The target is a thaumatin-like protein from Mesangiospermae: MDSSTQFATTLVALILLQHVIGSYSTTFTMVNKCSYTVWPGILSGARTTPFSTIGFALQPGESNALVVPPSWYGRLWGRTLCSQKSTGKFSCITGDCDSSTIEYAEKNAIPPASLAEFTLNRAGGLDFFDVSLVDGYNLPILIEPHGQTDGGNCTATGCSVDLNTACPTELKVMSSDGDGESVACRSAREAFGDPQYCCSGAYGSPDTCKPSSYSQFFKSACPRAYSYAYDDGSSTFTCASADYTITFFQTPPKGSTNPPIPAPL

The starting binder is a nanobody, numbered sequentially along its chain: QLQLVESGGGLVQAGGSLRLSCTASGRTALMGWFRQGPGKEREFVALIIVFNGSTYYADSVKGRFTISRDNAKNTLYLQMNSLKSEDTAVYYCAADLTLRGLGDPSEYWGKGTRVTVSS

Predicted starting complex, target first:
Amino acid sequence: MDSSTQFATTLVALILLQHVIGSYSTTFTMVNKCSYTVWPGILSGARTTPFSTIGFALQPGESNALVVPPSWYGRLWGRTLCSQKSTGKFSCITGDCDSSTIEYAEKNAIPPASLAEFTLNRAGGLDFFDVSLVDGYNLPILIEPHGQTDGGNCTATGCSVDLNTACPTELKVMSSDGDGESVACRSAREAFGDPQYCCSGAYGSPDTCKPSSYSQFFKSACPRAYSYAYDDGSSTFTCASADYTITFFQTPPKGSTNPPIPAPL
Amino acid sequence: QLQLVESGGGLVQAGGSLRLSCTASGRTALMGWFRQGPGKEREFVALIIVFNGSTYYADSVKGRFTISRDNAKNTLYLQMNSLKSEDTAVYYCAADLTLRGLGDPSEYWGKGTRVTVSS
């Protein structure tokens, strides 16, 4: 087989593959707008191709663009207040996944943690995305789509405000350093475990599981984010053929003079 | 597990109308219609998001086709008006059970119903 035949055969195969797949690569750009380091975590669904890189550090102001596997679904979050102990164990005060390494070991975030969730390339090439506070909140997260808005509900969503300061006392997670600073806010599901907050057992449907005063705290502050399991009508967003920026914002430190976080959507 | 049963296909003259139905055996999060014409790949027609009723259409059918759902009967409809010969295809009902988090977004498909548009 000569070189010109092999080249032509390869080129035709590449053209046909692109036409058959009809695909373009989705990009997630993760951005840290905090004055402290955030360690993103990524958990892929059981039946999708996982990312090649599933844990890393983002220094203040840093960005990382990731090519998303085709038809990916899963969740992303930010780990905060992380350190490596003398034993070599890596752990985080919020959003930890109990992996002992910067690369998490395919484990979910330990609540409370703010979650960005995606289901890409479903019926008609439509992506679905949300920010979920069903498992509580640790830091602000914003999802911004970039691309075709083809008549759909393709707009930014998230929770870009500080919920830790105003968090109900019984839901507050305090720093273990004894300073008394609130570092996360539990959901009622995480804090109490009752079926009505978990939407489990007798409360396992939209008809039987309703918002609570606890979920309304989250919903009032972040009306476009999930506050409880069946909050779909105000909390799920869709795009056709988009790329996404996922931005972490800081809550102002106690007594800080840092510039304000950008205005919410 | 989830079963989707289509009906309403048939022969219709160009300019005519037809209504397809699809009954689902359980809860769905997303339902839609796809079609496959002779010698063509399967293509998207329309979808509806169950929890908020939002609808989306392929450009080729926008303004002529209307997707709707009867929540009480768990039945999806496609009203097809001003039919053209290029609408000739096997029409498939499709559904997803969940669209969020780590839940597996498994797709379910009906067996299809044939629509033939004659000139």
């Amino acid at each position: 087989m000569d070189s010109s035949t092999q080249f032509a055969t390869t080129l035709v195969a590449l053209i046909l593959l692109q036409h058959v797949i009809g695909s373009y690569s989705t990009t997630f750009t993760m951005v840290n707008k905090c004055s402290y380091t955030v360690w993103p975590g990524i958990l892929s669904g059981a039946r999708t191709t996982p990312f090649s890189t599933i844990g890393f550090a983002l220094q203040p102001g840093e960005s990382n663009a990731l090519v998303v596997p085709p038809s990916w679904y899963g969740r992303l979050w930010g780990r905060t207040l992380c350190s490596q102990k003398s034993t070599g164990k890596f752990s985080c005060i919020t959003g930890d996944c109990d992996s002992s390494t910067i690369e998490y070991a395919e484990k979910n975030a330990i609540p409370p943690a703010s979650l960005a969730e995606f289901t890409l390339n479903r019926a008609g090439g439509l992506d679905f995305f949300d920010v979920s506070l069903v498992d509580g909140y640790n830091l602000p997260i914003l999802i911004e789509p970039h691309g075709q808005t083809d008549g759909g509900n393709c707009t930014a969503t998230g929770c870009s405000v500080d919920l830790n300061t105003a968090c109900p006392t019984e839901l507050k997670v305090m720093s273990s350093d004894g300073d008394g600073e609130s570092v996360a806010c539990r959901s009622a599901r995480e804090a109490f475990g009752d079926p009505q907050y978990c939407c489990s057992g007798a409360y396992g449907s939209p008809d039987t599981c309703k918002p609570s005063s606890y979920s309304q705290f989250f919903k009032s502050a972040c009306p476009r984010a999930y506050s409880y399991a069946y909050d779909d009508g105000s909390s799920t967003f869709t795009c056709a053929s988009a790329d996404y920026t996922i931005t972490f914002f800081q809550t102002p430190p106690k007594g800080s003079t840092n510039p304000p976080i950008p205005a919410p959507l | 597990q989830l079963q989707l049963v289509e009906s309403g296909g048939g022969l219709v003259q160009a300019g005519g109308s037809l209504r397809l139905s699809c009954t689902a055996s359980g809860r769905t999060a997303l339902m839609g219609w796809f079609r496959q014409g002779p010698g063509k790949e399967r293509e998207f027609v329309a979808l509806i998001i169950v929890f908020n009723g939002s609808t989306y259409y392929a450009d080729s059918v926008k303004g002529r086709f209307t997707i709707s759902r009867d929540n009480a009967k768990n039945t999806l409809y496609l009203q097809m008006n001003s039919l053209k010969s290029e609408d000739t295809a096997v029409y498939y009902c499709a559904a997803d059970l969940t669209l969020r988090g780590l839940g597996d977004p498994s797709e379910y498909w009906g067996k299809g119903t044939r629509v033939t548009v004659s000139s």

All structures and effects on binding described here are computed predictions, untested by experiment.

## Round 1: Positions 99 and 100

With Leu99Asp/Arg100Leu, the nanobody is predicted to bind far worse. In the starting design, Leu99 lies against target Phe128 and makes a backbone hydrogen bond to Thr119, while binder Arg100 meets target Tyr226 and the Ala229 backbone. The variant cannot be placed reliably, but putting charge beside an aromatic ring and removing arginine's hydrogen-bond donors are both plausible costs. The starting design remains the baseline.

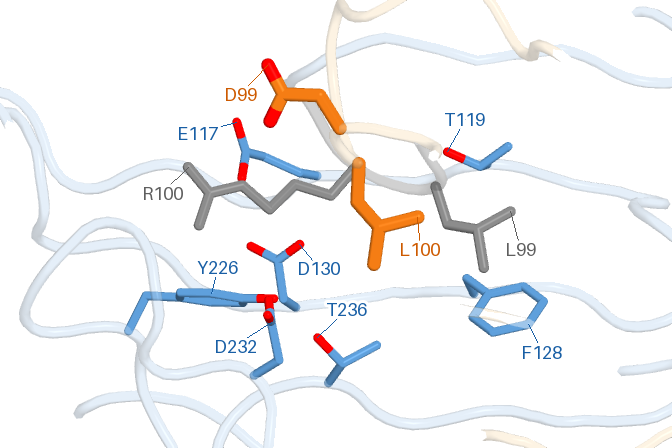
Leu99Asp/Arg100Leu near target Thr119, Phe128 and Tyr226, with old side chains gray, new ones orange and target residues blue. Throughout, dashed lines are the polar contacts of just the one model drawn; the text follows the consensus of the predictions, so the two can differ.

## Round 2: Positions 49 and 102

Ile49Val/Leu102Ile is expected to help. The binder's smaller Val49 still reaches target Phe128. At position 102, leucine touches target Leu43, Gly74 and Arg75, whereas isoleucine, branched nearer the backbone, touches Arg75 and Glu117. Elsewhere, binder Arg27 gains a salt bridge to target Asp207, while binder Leu99 and Pro105 lose backbone hydrogen bonds to target Thr119 and Arg122, respectively. The benefit may lie in the overall fit. Both mutations enter the baseline.

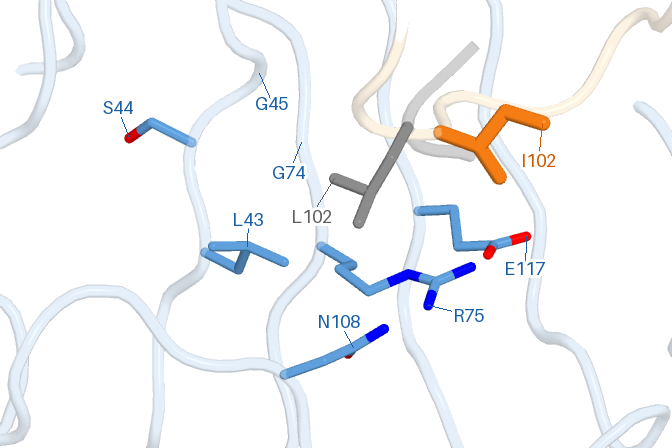
Leu102Ile beside target Leu43, Gly74, Arg75 and Glu117.

## Round 3: Positions 99, 103 and 105

Leu99Trp/Gly103Arg/Pro105Asp is expected to hurt substantially, so the baseline stands. The binder's Trp99 keeps leucine's contacts with target Phe128, Asp232 and Thr236, but its backbone hydrogen bond moves from target Arg122 to Thr119. Binder Arg103 brings a positive charge close to that same arginine, and Asp105 has no stable partner. Repulsion is a reasonable suspect, though it is not tested alone.

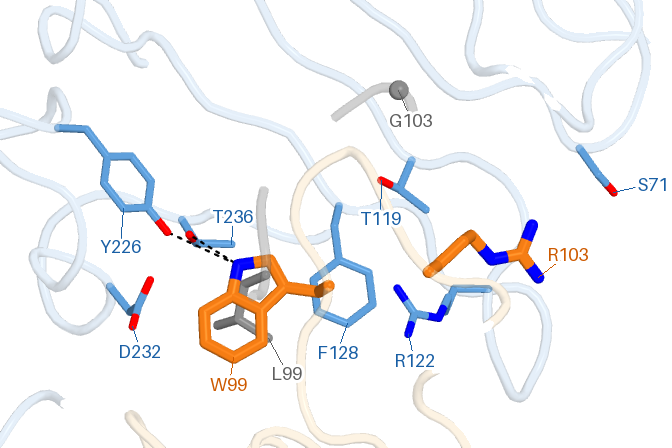
Leu99Trp/Gly103Arg with target Thr119, Arg122, Phe128 and Thr236.

## Round 4: Positions 96, 101 and 105

The Asp96Gln/Gly101Pro/Pro105Asp variant is predicted to bind better and becomes the baseline. Binder position 96 exchanges a salt bridge with target Arg122 for a hydrogen bond. Where binder Gly101 only grazes the surface, proline rests against target Tyr73, Glu117 and Phe118, perhaps filling space while stiffening the loop. The binder's Asp105 again makes no lasting contact. Its presence in both a gain and a loss shows how little a combined result says about one mutation.

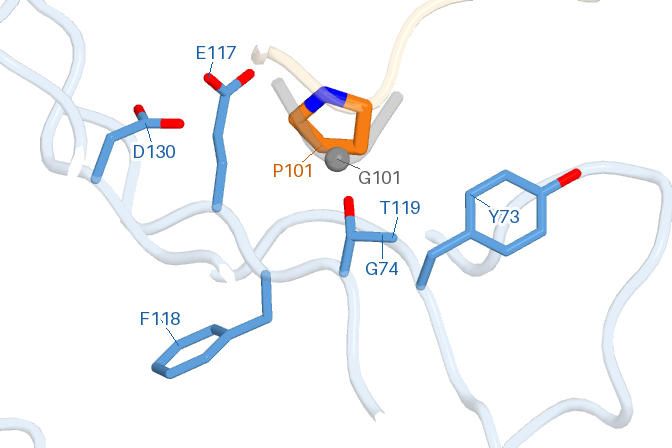
Gly101Pro beside target Tyr73, Glu117 and Phe118.

## Round 5: Positions 29, 98 and 99

Binding is predicted to be much worse with Ala29Arg/Thr98Phe/Leu99Phe, which is set aside. All three original binder residues contact target Asp232, and Thr98 hydrogen-bonds both to it and to the target's Ala229 backbone. No dependable pose emerges for the variant. Phenylalanine lacks threonine's hydroxyl, and adjacent rings may crowd this patch.

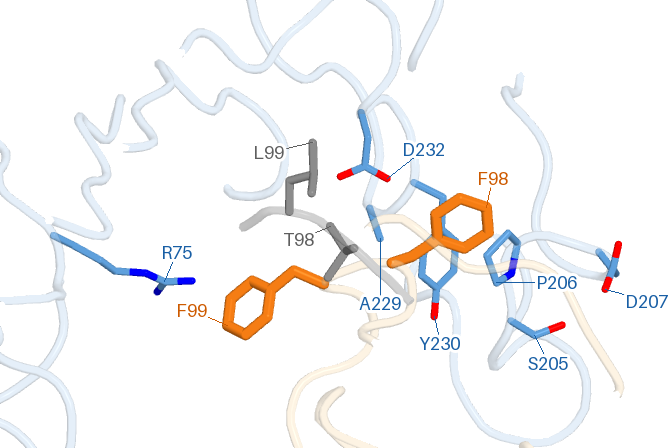
Thr98Phe/Leu99Phe laid onto the baseline pose, near target Ala229, Tyr230 and Asp232.

## Round 6: Positions 51 and 100

Phe51Leu/Arg100Tyr is expected to hurt badly. In the baseline, binder Phe51 touches target Gly233. Binder Arg100 now forms salt bridges with target Glu117 and Asp135, hydrogen-bonds to Ser132, and lies against Val134 and Tyr226. Neutral tyrosine cannot replace those salt bridges, a plausible explanation even though the variant's placement is uncertain. Neither mutation is kept.

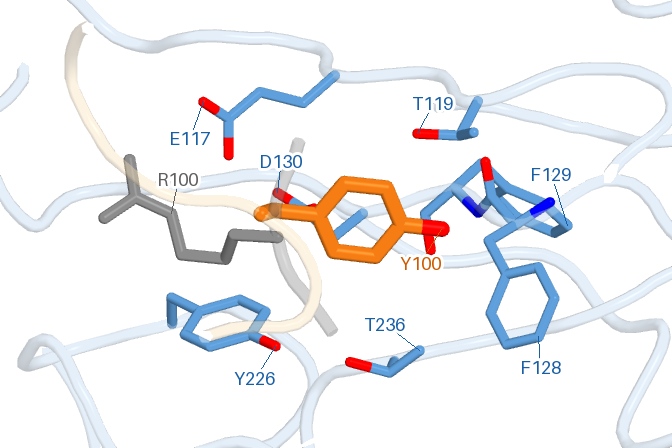
Arg100Tyr with target Glu117, Asp130 and Tyr226.

## Round 7: Positions 30, 52 and 98

Carrying Leu30Tyr/Asn52Tyr/Thr98Tyr, the nanobody is predicted to bind far worse, and the baseline is unchanged. Binder Leu30 ordinarily leans on target Arg122, Asn52 has no regular partner, and Thr98 hydrogen-bonds to target Ala229 and Asp232. The tyrosines may be too bulky, but without a trustworthy structure the loss cannot be traced to a contact.

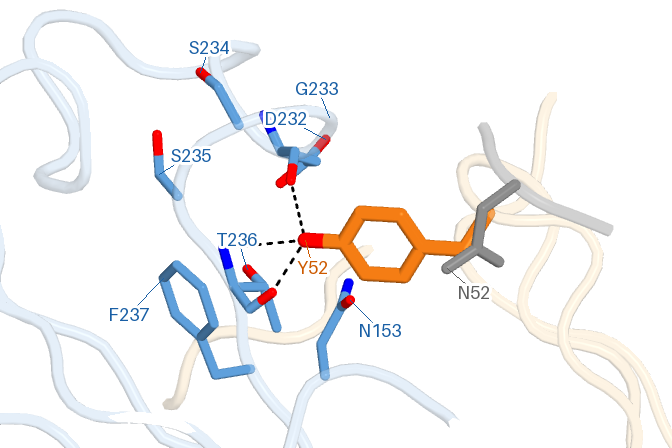
Asn52Tyr near target Asp232, Gly233 and Ser234.

## Round 8: Positions 51, 100 and 104

Phe51Ser/Arg100Tyr/Asp104Gln is expected to hurt severely and is dropped. It removes the binder's ring beside target Gly233, the positive charge paired with target Glu117 and Asp135, and the negative charge paired with target Arg47. The new contacts are unresolved, so poorer charge complementarity is only an inference.

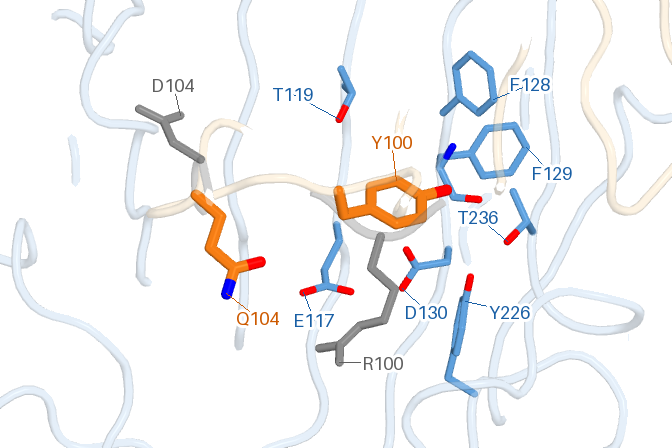
Arg100Tyr/Asp104Gln with target Glu117, Phe128 and Tyr226.

## Round 9: Positions 47 and 96

For Leu47Trp/Gln96Thr, the prediction is worse binding. Binder Leu47 only brushes target Ala123, whereas tryptophan contacts Arg122, Ala123 and Phe128 and hydrogen-bonds to the Ala123 backbone. However, the binder's shorter Thr96 loses the hydrogen bond to target Arg122. Binder Ala29 also leaves target Asp232, and binder Glu107 loses its salt bridge to target Arg47. These losses may outweigh the added packing, and the baseline stays.

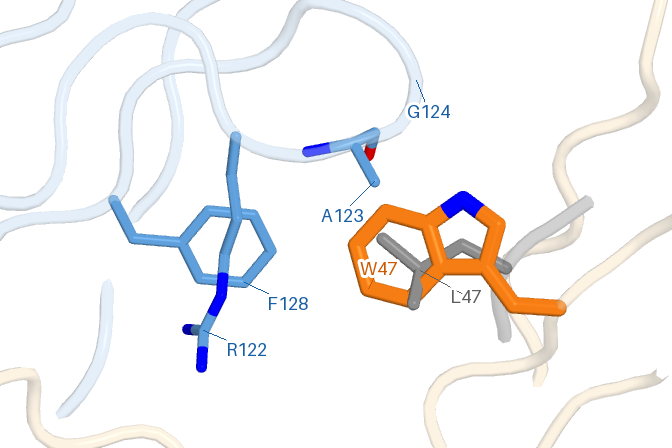
Leu47Trp beside target Arg122, Ala123 and Phe128.

## Round 10: Positions 51, 99 and 100

The Phe51Tyr/Leu99Lys/Arg100Ile variant is predicted to bind much worse and is not retained. It has no reliable pose. Judging from the baseline, lysine puts charge where leucine meets target Phe128, Asp232 and Thr236, while isoleucine cannot pair with target Glu117 or Asp135. Moving the positive charge one position along the loop apparently does not preserve its role, although the new hydroxyl at binder position 51 could also matter.

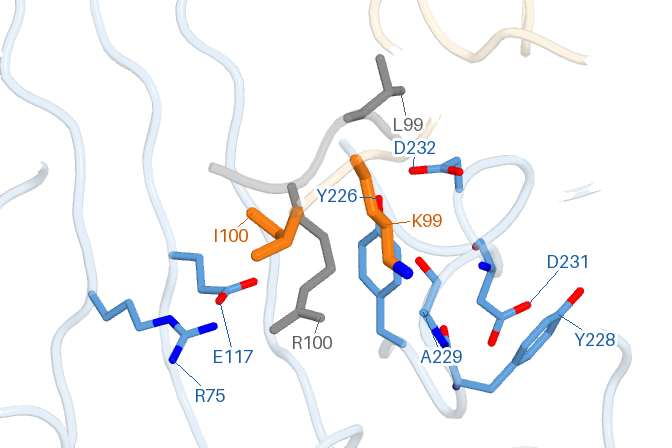
Leu99Lys/Arg100Ile overlaid on the baseline pose, near target Glu117, Tyr226 and Asp232.

## Round 11: Positions 30, 56 and 100

Leu30Asn/Tyr56Phe/Arg100Gln is expected to hurt greatly, leaving the baseline in place. Beforehand, binder Leu30 and Tyr56 rest on target Arg122 and Leu126, respectively; afterward, the arrangement is too uncertain to read. Glutamine can hydrogen-bond but carries no charge, so the result fits the idea that polarity alone is insufficient at position 100.

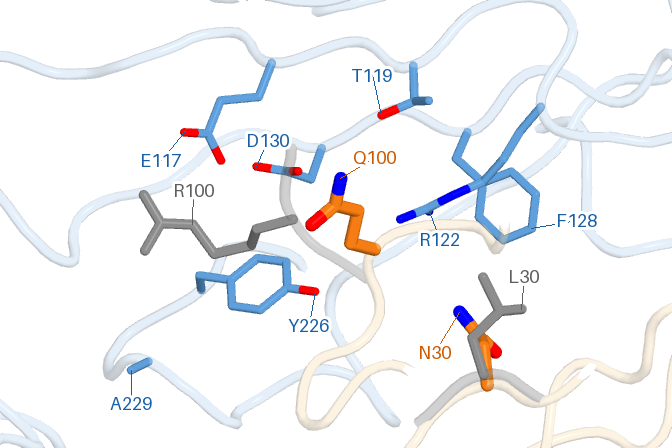
Leu30Asn/Arg100Gln placed on the baseline pose, with target Glu117, Arg122 and Tyr226.

## Round 12: Positions 53, 98 and 106

With Gly53Asn/Thr98Asn/Ser106Asn, the nanobody is predicted to bind better. The pose shifts, and binder position 98 trades its contacts with target Ala229, Tyr230 and Asp232 for a backbone hydrogen bond to Arg122. Binder Asn106 just skims that arginine, and Asn53 makes no consistent contact.

The binder's Arg27, Phe51 and Arg100 gain packing against target Ser205, Asp232 and Glu117, respectively, while Arg27 leaves target Asp207 and the like-charged Lys210. This reseating may explain the gain. All three mutations join the baseline.

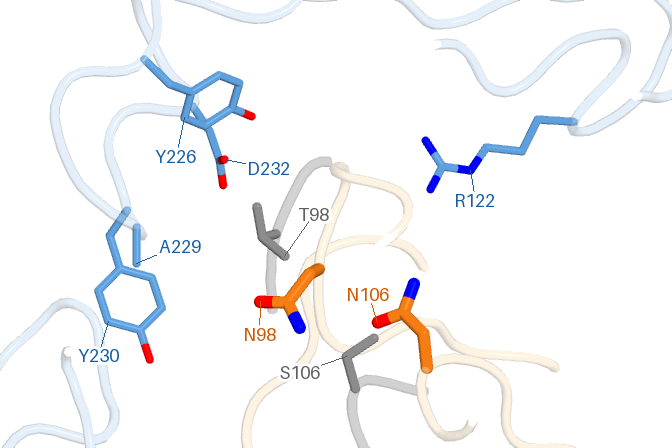
Thr98Asn/Ser106Asn with target Arg122, Ala229, Tyr230 and Asp232.

## Round 13: Positions 96 and 99

Gln96Asp/Leu99Lys is expected to hurt considerably and is discarded. Both original binder residues hydrogen-bond to target Arg122, and Leu99 also sits against target Asp232 and Thr236. The variant yields no credible placement. Because Asp96 forms a salt bridge in earlier baselines, suspicion falls more on lysine, though aspartate might suit the shifted pose less well.

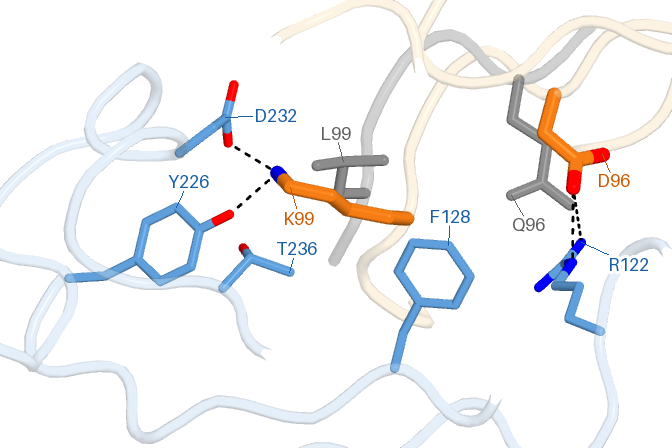
Gln96Asp/Leu99Lys near target Arg122, Asp232 and Thr236.

## Round 14: Positions 100 and 104

Far worse binding is predicted for Arg100Tyr/Asp104Ser. In the baseline, which is retained, binder Arg100 forms a salt bridge with target Glu117 and a hydrogen bond with Ser132, while binder Asp104 contacts target Ala46 and Arg47. The variant's contacts cannot be assigned. Tyr100 fares poorly with each set of companions, which suggests that losing arginine is the shared problem.

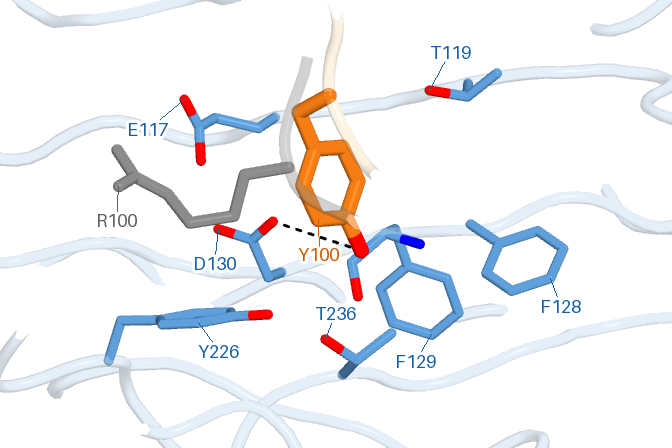
Arg100Tyr near target Glu117, Phe128 and Tyr226.

## Round 15: Positions 49 and 99

Val49Asn/Leu99Val is expected to hurt a great deal and is not carried forward. The binder's polar Asn49 loses contact with target Phe128. Its shorter Val99 keeps target Thr236 but gives up Asp232 and the backbone hydrogen bond to Arg122. The pose shifts, and new contacts, including a salt bridge from binder Asp104 to target Arg47, apparently fail to compensate.

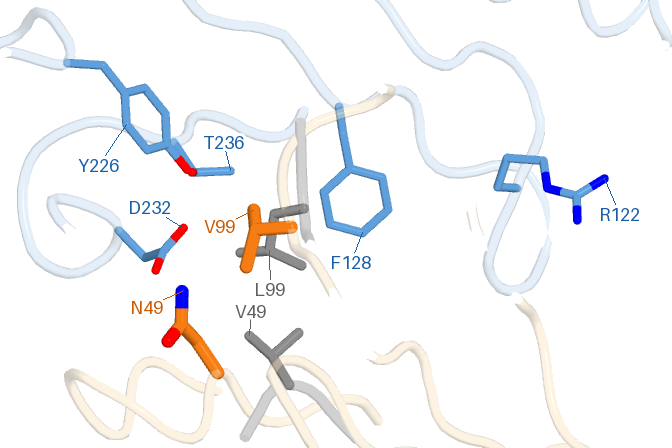
Val49Asn/Leu99Val with target Arg122, Phe128, Asp232 and Thr236.

## The resulting design

The best design is the round 12 baseline, which is predicted to bind far better than the start. It carries Ile49Val/Gly53Asn/Asp96Gln/Thr98Asn/Gly101Pro/Leu102Ile/Pro105Asp/Ser106Asn.

Its sequence is: QLQLVESGGGLVQAGGSLRLSCTASGRTALMGWFRQGPGKEREFVALIVVFNNSTYYADSVKGRFTISRDNAKNTLYLQMNSLKSEDTAVYYCAAQLNLRPIGDDNEYWGKGTRVTVSS

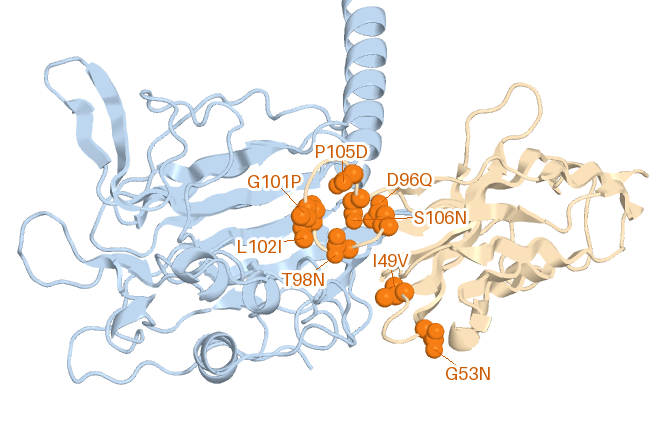
The whole complex, with the target pale blue, the binder pale orange and side chains that differ from the start as orange spheres.

The predictions favor an interface built around binder positions 96 to 104, with the caution that no mutation is tested alone. The most consistent preferences are leucine at 99, against target Asp232 and Thr236, and arginine at 100, reaching target Glu117, Ser132 and Tyr226 despite the nearby positive charge of Arg75. Around them, the favored binder has Gln96 and the backbones of Asn98 and Leu99 hydrogen-bonding to target Arg122, a compact proline at 101 against target Gly74 and Glu117, and aspartate at 104 beside target Arg47.

Outside this loop, the models favor nonpolar or aromatic side chains: binder Leu47 and Val49 on target Phe128, binder Phe44 on target Ala123 and Gly124, binder Tyr56 on target Leu126, and binder Phe51 on target Asp232 and Gly233. They argue most strongly against replacing the binder's Leu99 or Arg100, and more tentatively against an aromatic ring at 98, a polar side chain at 49, or added positive charge near target Arg122.